The target is the quinol monooxygenase YgiN from Geoalkalibacter ferrihydriticus.

Target sequence: MPLAGAKGYFMIEANIRINVPPSKRLDFLQTLQAALEVVRQEPGCLSCNCFTDVEEENAFVFKEVWDTREDLETHMQSVIFNALIGALSQLENKPEIRFNTISSSVGLESFDSERSSTLPGHKELLPSLSSILNGDSPARH

Starting minibinder sequence: SALRDLLLGRGFAAVRITASAIKYIAKHADLGKPLTEDDIQAVVDFIKEKHPDDVAKGRITEEMLEDLAKAVHAELSRRWRKAQQ

Folding the sequences together gives this model.
């Protein structure tokens, strides 16, 4: 049973892909900033952020992570969520919404264990991913 | 629903007004009981009715914020009085 499954349920991620024309970008960003502040305070919201696509200048991804499906369902009935979806639905390209169940979430340390190889000696040849990202590359002589 | 239809028709200004209402309510929750989603919507509808031009232009003015504050306070007071009956 995964650690999240100890509660009898999994975290849910909501991804809303939005295409915002340049003429509405400032209004959209100001509006999103106001909505983010409110959503982050809702029970069960673990994170709420918006990202841009570096290769698609009009593309934004609004990402919410919820502790439980019930918290997400309550959020989707909220006035702020429905107001946001209503506004986004008026854009020329309708938003695309996807929901992902998060069965587990692990850091690089879990992959360092797998990269250590089951064969004797391979662990010494594979630098830790966390070590690489933090600049702790092992010195070789 | 009528709520969904209203929200679909109002654009980004409606989101900002809704967020302002929710933040004001959270700041003044010490009046005892949180407002329901229906109460929040009633406050939002009142502001849209009283300030139609500003809402249509997507503007949030100090006058709108003052009316928002009054509407939230009146609704919280009304609910508090009913709960004591």
């Amino acid at each position: 049973m995964p650690l999240a499954g100890a509660k009898g349920y999994f975290m849910i991620e909501a991804n809303i892909r939005i295409n915002v024309p340049p003429s509405k970008r400032l209004d959209f960003l100001q509006t999103l900033q106001a909505a983010l502040e409110v959503v982050r305070q809702e029970p069960g919201c673990l994170s709420c952020n918006c990202f841009t696509d570096v290769e698609e200048e009009n593309a934004f991804v609004f990402k919410e992570v919820w502790d439980t499906r019930e918290d997400l369902e309550t959020h989707m009935q909220s006035v702020i969520f429905n107001a946001l979806i209503g506004a986004l639905s008026q854009l020329e390209n309708k938003p695309e919404i996807r929901f992902n169940t998060i069965s587990s979430s692990v850091g690089l340390e879990s992959f360092d264990s797998e990269r250590s190889s089951t064969l004797p000696g391979h662990k010494e040849l594979l630098p830790s991913l966390s070590s690489i990202l933090n600049g702790d590359s092992p010195a070789r002589h | 629903s009528a709520l969904r239809d209203l929200l679909l028709g109002r654009g980004f200004a409606a989101v900002r007004i809704t967020a302002s209402a929710i933040k004001y309510i959270a700041k003044h929750a010490d009046l005892g009981k949180p407002l329901t989603e229906d109460d929040i919507q009633a406050v939002v509808d009142f502001i849209k009715e009283k300030h139609p031009d500003d809402v249509a232009k997507g503007r949030i003015t100090e006058e709108m914020l003052e009316d928002l504050a009054k509407a939230v306070h009146a609704e919280l007071s009304r609910r508090w009085r009913k709960a004591q009956q």

Every statement about binding here comes from a prediction, and structures and outcomes alike are computed rather than measured.

The first variant makes two replacements in binder helix 2, E37→D and Q41→E. The binder's E37 lies against target S78 and V79 and hydrogen-bonds to the V79 backbone, while its Q41 also rests on V79. The pair is strongly disfavored by the calculation, so the starting design remains the parent sequence. The variant cannot be placed reliably on the target. A shorter reach at 37 or a new charge beside the nonpolar V79 could be responsible, but this variant does not separate the two.

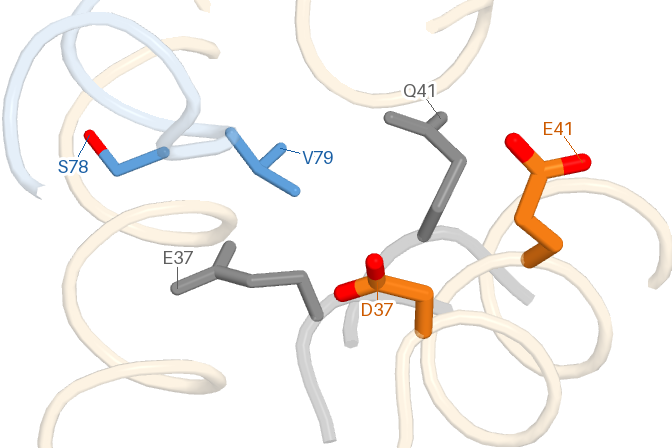
Binder E37→D and Q41→E, laid onto the parent's pose near target S78 and V79, with old side chains in gray, new ones in orange and target residues in blue. The close-ups each come from a single predicted structure, whose polar contacts are dashed; the discussion ignores those that don't recur across predictions.

V15→I enlarges a helix 1 residue that sits among target T31, A83 and L84. The variant scores below the parent sequence and is dropped. Its binding mode is uncertain, which may mean that this spot does not readily accept even one more carbon.

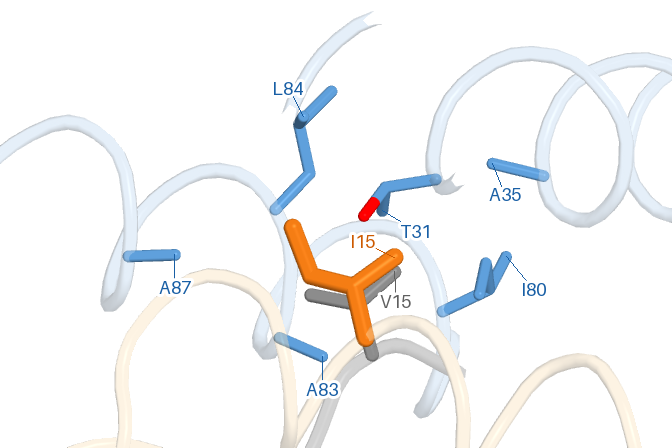
Binder V15→I among target T31, A35, I80, A83, L84 and A87.

G11→A and K23→E come together in helix 1. G11 only grazes target A87 and Q90, while K23 forms a salt bridge with target E37 and leans on V38. The calculation strongly favors this variant, and it becomes the parent sequence. A11 now sits against target A87, and E23 keeps the V38 contact without the salt bridge. Near the binder's N terminus, R4 gains a hydrogen bond to the target Q90 backbone and a contact with E92, and binder D5 meets target K24. Alanine may steady the helix and fill a small gap, though neither replacement can be credited from this result alone.

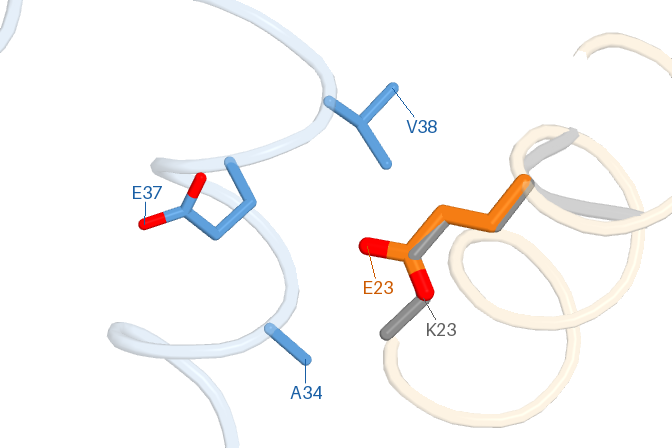
Binder K23→E beside target A34, E37 and V38.

R16→E reverses the charge of a helix 1 residue that makes a salt bridge with target D27 and both touches and hydrogen-bonds to T31. This variant falls far below the parent sequence. No dependable complex is predicted, plausibly because glutamate turns an attraction to D27 into a repulsion.

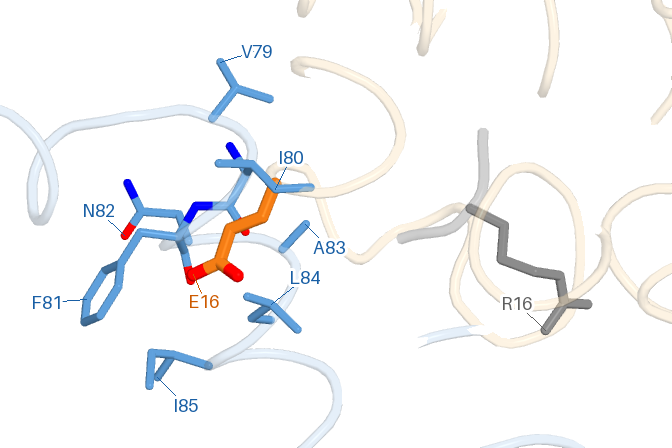
Binder R16→E, laid onto the parent's pose, with target residues V79 through I85.

Another helix 1 variant combines L7→Y and A19→I. L7 has only a glancing contact with target Q90, and A19 faces target A34. The combination is disfavored. Y7 settles against Q90, and I19 reaches target A34, A35, V38 and I80. Binder D5 gains a hydrogen bond to target S23, while binder E23 leaves V38. Despite its wider contacts, isoleucine may wedge apart helices that alanine allows to sit close, although the tyrosine could also carry the cost.

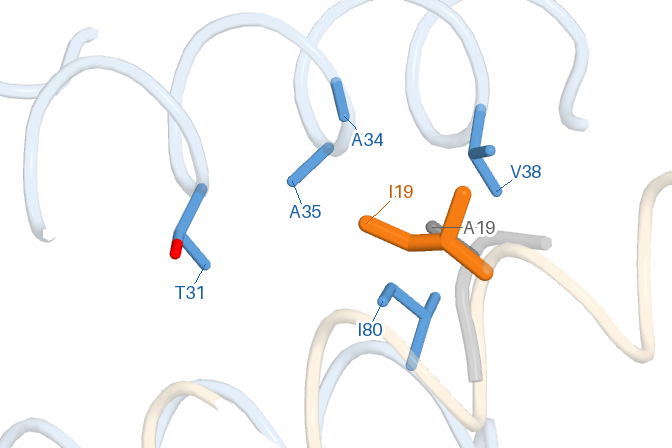
Binder A19→I with target T31, A34, A35, V38 and I80.

A11→G removes the methyl group that meets target A87, leaving K23→E as the only difference from the start. The result scores far below the parent sequence, and the binder no longer has a well-defined position on the target. This reversion shows that the earlier predicted gain depends on A11. Glycine probably costs both the contact with A87 and some of the helix's stability.

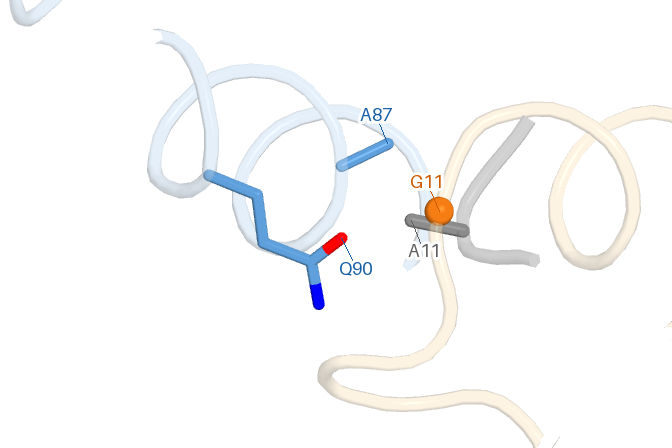
Binder A11→G next to target A87 and Q90.

E23→A trims the helix 1 glutamate that lies against target V38. The calculation has no real preference, and E23 stays. A23 makes no consistent contact with the target, and binder Q41 comes away from target V79. Neither the negative charge at 23 nor its contact with V38 appears to contribute much.

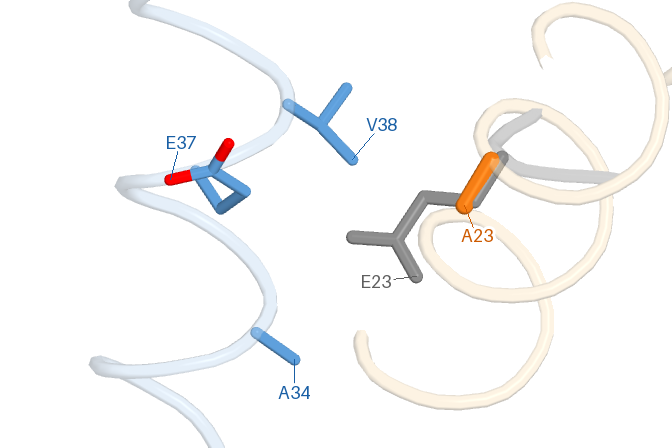
Binder E23→A near target A34, E37 and V38.

A19→R puts a long, charged side chain in place of the alanine opposite target A34. It is heavily disfavored, and the prediction settles on no trustworthy arrangement of the two chains. Together with the variant containing I19, this suggests a close, largely nonpolar approach that suits a small residue and cannot easily bury a charge.

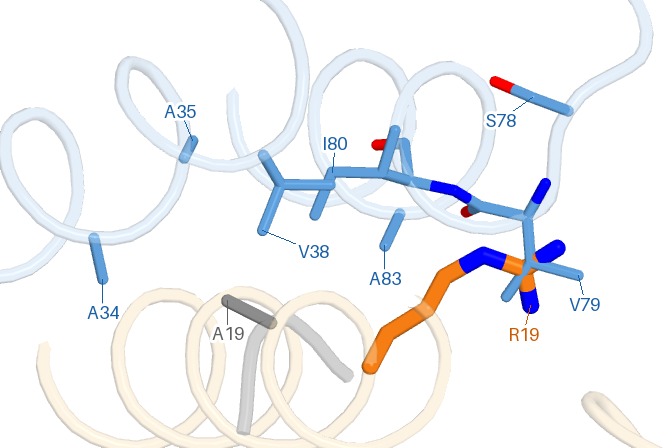
Binder A19→R, laid onto the parent's pose, with target A34, A35, V38, S78, V79, I80 and A83.

V15→W brings an aromatic side chain to the position that contacts target T31, A83 and L84. The variant ranks below the parent sequence. W15 keeps those partners and adds target F28, A35 and F62, but the salt bridge from binder R16 to target D27 is lost, as are the contacts of binder D5 with K24 and binder F12 with T31. The ring seems to fit at its neighbors' expense, which agrees with the size limit suggested by isoleucine.

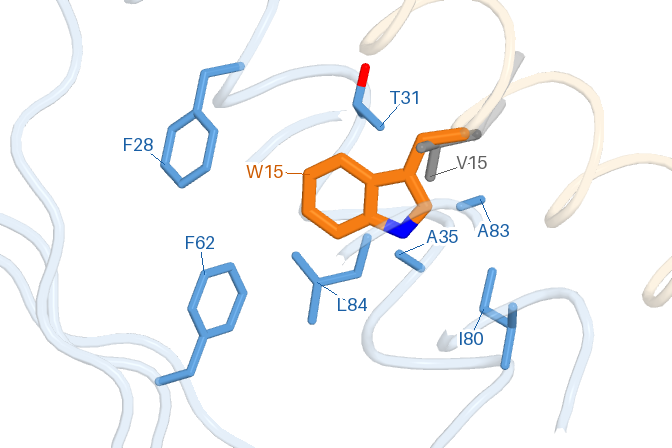
Binder V15→W among target F28, T31, A35, F62, I80, A83 and L84.

A11→Q swaps the methyl group on target A87 for a longer, neutral, polar side chain. It scores about level with the parent sequence, which keeps alanine. Q11 still rests on A87 and extends to target G86. The position evidently has room for more than a methyl, and glutamine may serve because it also suits a helix and preserves the A87 contact.

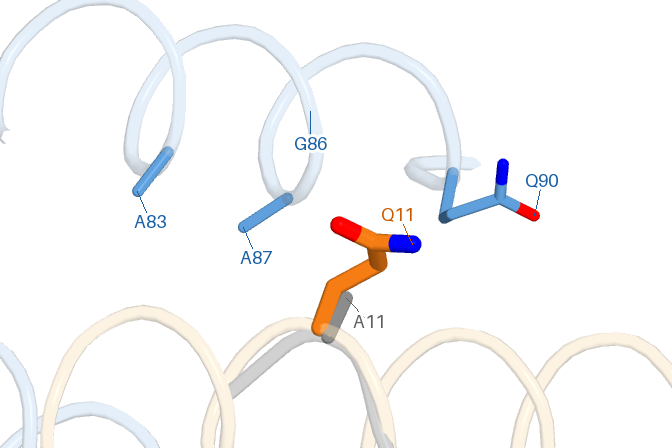
Binder A11→Q with target A83, G86, A87 and Q90.

F12→Y adds a hydroxyl to the helix 1 ring that nestles among target D27, F28, T31 and A87. The calculation disfavors it by a wide margin and yields no reliable bound structure. A likely explanation is that the ring's tip sits in a snug site, where a hydroxyl would clash or be buried without a hydrogen-bond partner.

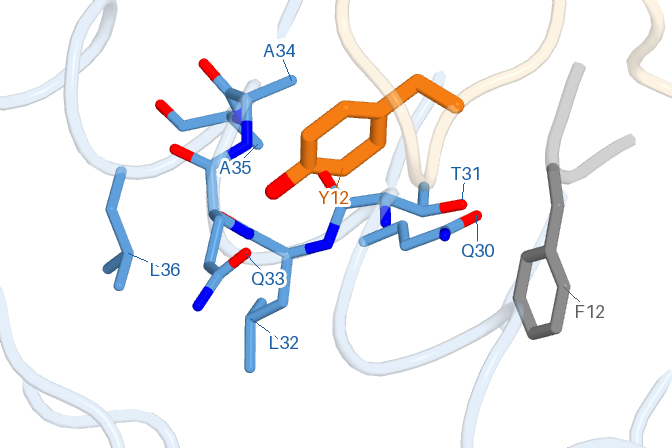
Binder F12→Y, laid onto the parent's pose, with target residues Q30 through L36.

Binder E37→D is now made alone, shortening the helix 2 side chain that touches target S78 and V79 and hydrogen-bonds to the V79 backbone. The outcome is essentially unchanged, and the replacement is not kept. D37 retains only the contact with V79, so the hydrogen bond looks dispensable. This points to Q41→E, or the pairing, as the trouble in the first variant, though the parent sequence has changed since then.

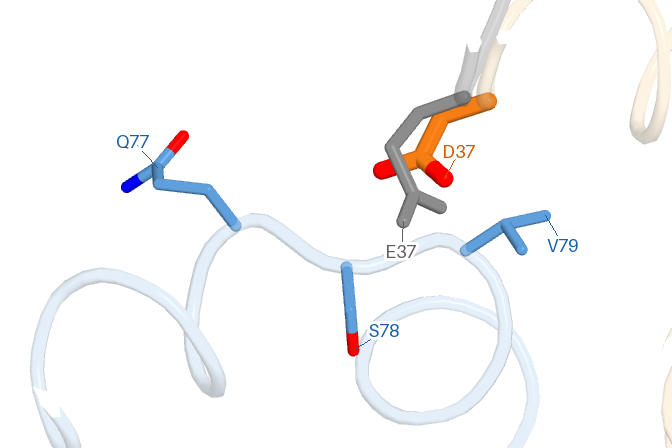
Binder E37→D beside target Q77, S78 and V79.

R4→E and L8→F alter the beginning of helix 1. R4 hydrogen-bonds to the backbone of target Q90 and touches E92, with the like charge of K94 nearby, while binder L8 contacts target P21, K24, Q90 and L91. Together the replacements score below the parent sequence. E4 has no lasting target contact, and F8 keeps only K24 and L91. Binder D5 trades its packing against K24 for a salt bridge, but target D27 loses both its contact with binder F12 and its salt bridge with binder R16. Either replacement could have shifted the helix.

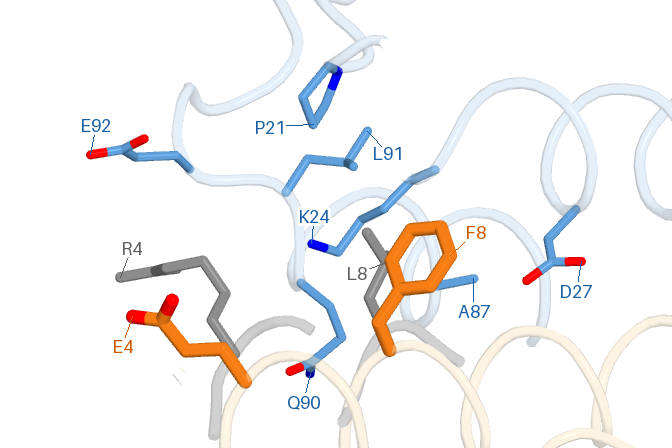
Binder R4→E and L8→F with target P21, K24, D27, A87, Q90, L91 and E92.

A11→D places a short acidic side chain where alanine meets target A87. This is strongly disfavored. D11 hardly reaches A87, binder R4 loses target Q90 and E92, and binder D5 loses K24, although binder L8 and F12 pick up target N82 and L88, respectively. Like glycine, aspartate is a poorer helix former than alanine or glutamine, and its charge is probably unwelcome so close to a nonpolar surface.

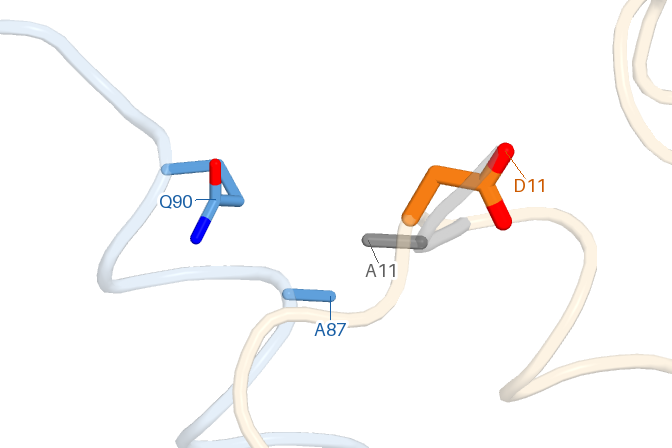
Binder A11→D next to target A87 and Q90.

P34→E changes a binder loop residue that has no regular contact with the target. The variant scores above the parent sequence and takes its place. E34 does not engage the target either, so the contacts do not explain the gain. An effect on loop geometry or overall charge is possible.

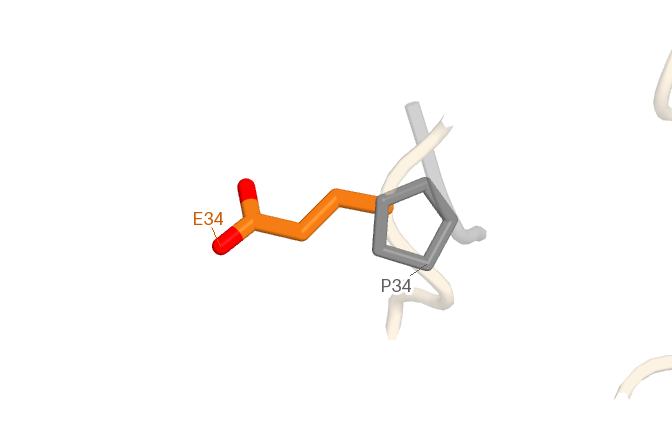
Binder P34→E, with no target residue close enough to be drawn.

T18→W in helix 1 is paired with I40→L in helix 2. T18 lies against target V79 and I80, and I40 also touches V79. The calculation rates the pair about equal to the parent sequence, and neither is carried forward. W18 contacts only V79, and L40 withdraws from the target. Binder E75 in helix 4 now meets target S78 and V79 and takes over the V79 backbone hydrogen bond from binder E37, so gains and losses may roughly cancel.

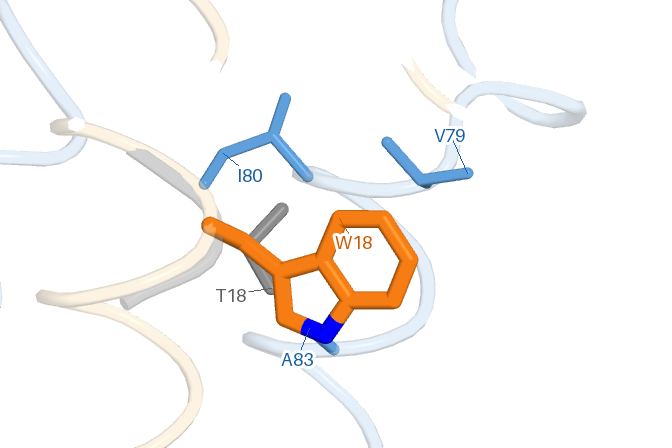
Binder T18→W near target V79, I80 and A83.

A71→K lengthens a helix 4 residue that makes no persistent target contact. It scores far above the parent sequence and is adopted. K71 itself only brushes target V79. Around it, binder E75 gains target S78 and the V79 backbone hydrogen bond as binder E37 gives them up, binder R79 reaches target P43, and binder V15 loses L84. Lysine may help helix 4 settle against the target, perhaps by pairing with E75 one turn away. A similar handover to E75 brought no gain in the preceding variant, however, so it is unlikely to be the whole explanation.

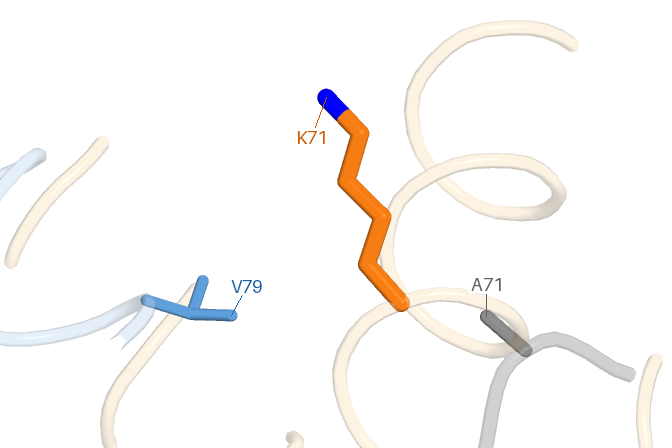
Binder A71→K near target V79, with the old binder laid onto the new pose.

L7→E makes an acid of the helix 1 leucine that skims target Q90. The variant is neither favored nor disfavored, and L7 is retained. E7 has the same marginal contact with Q90, as expected of a position at the rim of the interface where side-chain chemistry matters little.

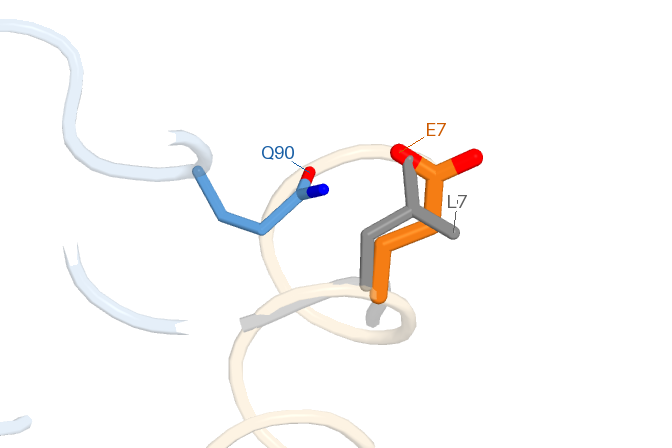
Binder L7→E beside target Q90.

R16→L substitutes a nonpolar side chain for the arginine that pairs with target D27 and hydrogen-bonds to T31. The calculation puts it far below the parent sequence. L16 lies against target Q30 and T31 but can make neither polar interaction. Binder R4, E23 and R79 also lose their contacts with target E92, V38 and P43, respectively. Since both leucine and glutamate fare poorly here, the arginine's salt bridge and hydrogen bond probably matter in themselves, beyond simply avoiding repulsion.

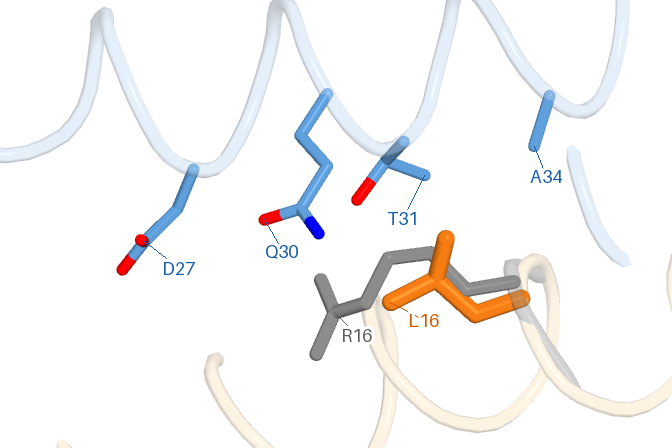
Binder R16→L with target D27, Q30, T31 and A34.

The best design overall carries G11→A, K23→E, P34→E and A71→K. It scores far above the starting design, and its interface is predicted with confidence.

Final sequence: SALRDLLLGRAFAAVRITASAIEYIAKHADLGKELTEDDIQAVVDFIKEKHPDDVAKGRITEEMLEDLAKKVHAELSRRWRKAQQ

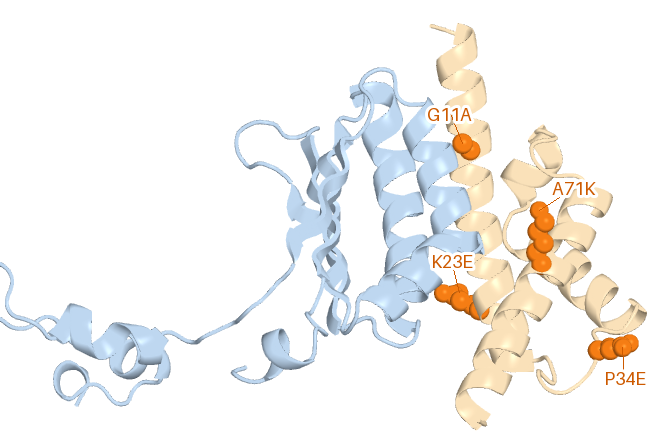
The whole final complex, with the target in pale blue, the binder in pale orange and the side chains that differ from the start as orange spheres.

Against YgiN, the predictions favor a binder whose helix 1 fits closely along the target helices bearing D27 to V38 and V79 to Q90. The core of that fit is a phenylalanine at binder position 12, set among target D27, F28, T31 and A87, and an arginine at 16 that engages target D27 and T31. Position 11 calls for a neutral, helix-forming residue that reaches target A87, with alanine and glutamine doing about equally well. Compact side chains are preferred at 15 and 19, namely valine and alanine. Binder R4 and L8 are best retained near target Q90, although they were only replaced together.

The favored design also brings helix 4 to the target, with binder E75 at target S78 and V79, binder R79 at target E42 and P43, and binder K82 in a salt bridge with target E70, though none of these was tested by replacement. Lysine at binder position 71 and glutamate at 34 improve predicted binding with little or no direct contact. Binder positions 7, 23 and 37 tolerate some change, as do 18 and 40 when changed as a pair.

The predictions argue against glycine or aspartate at 11, tyrosine at 12, larger residues at 15, loss of the arginine at 16, and bulk or positive charge at 19, with weaker evidence against an acid at binder position 41. They favor preserving the close fit of helix 1 over enlarging its side chains to touch more of the target.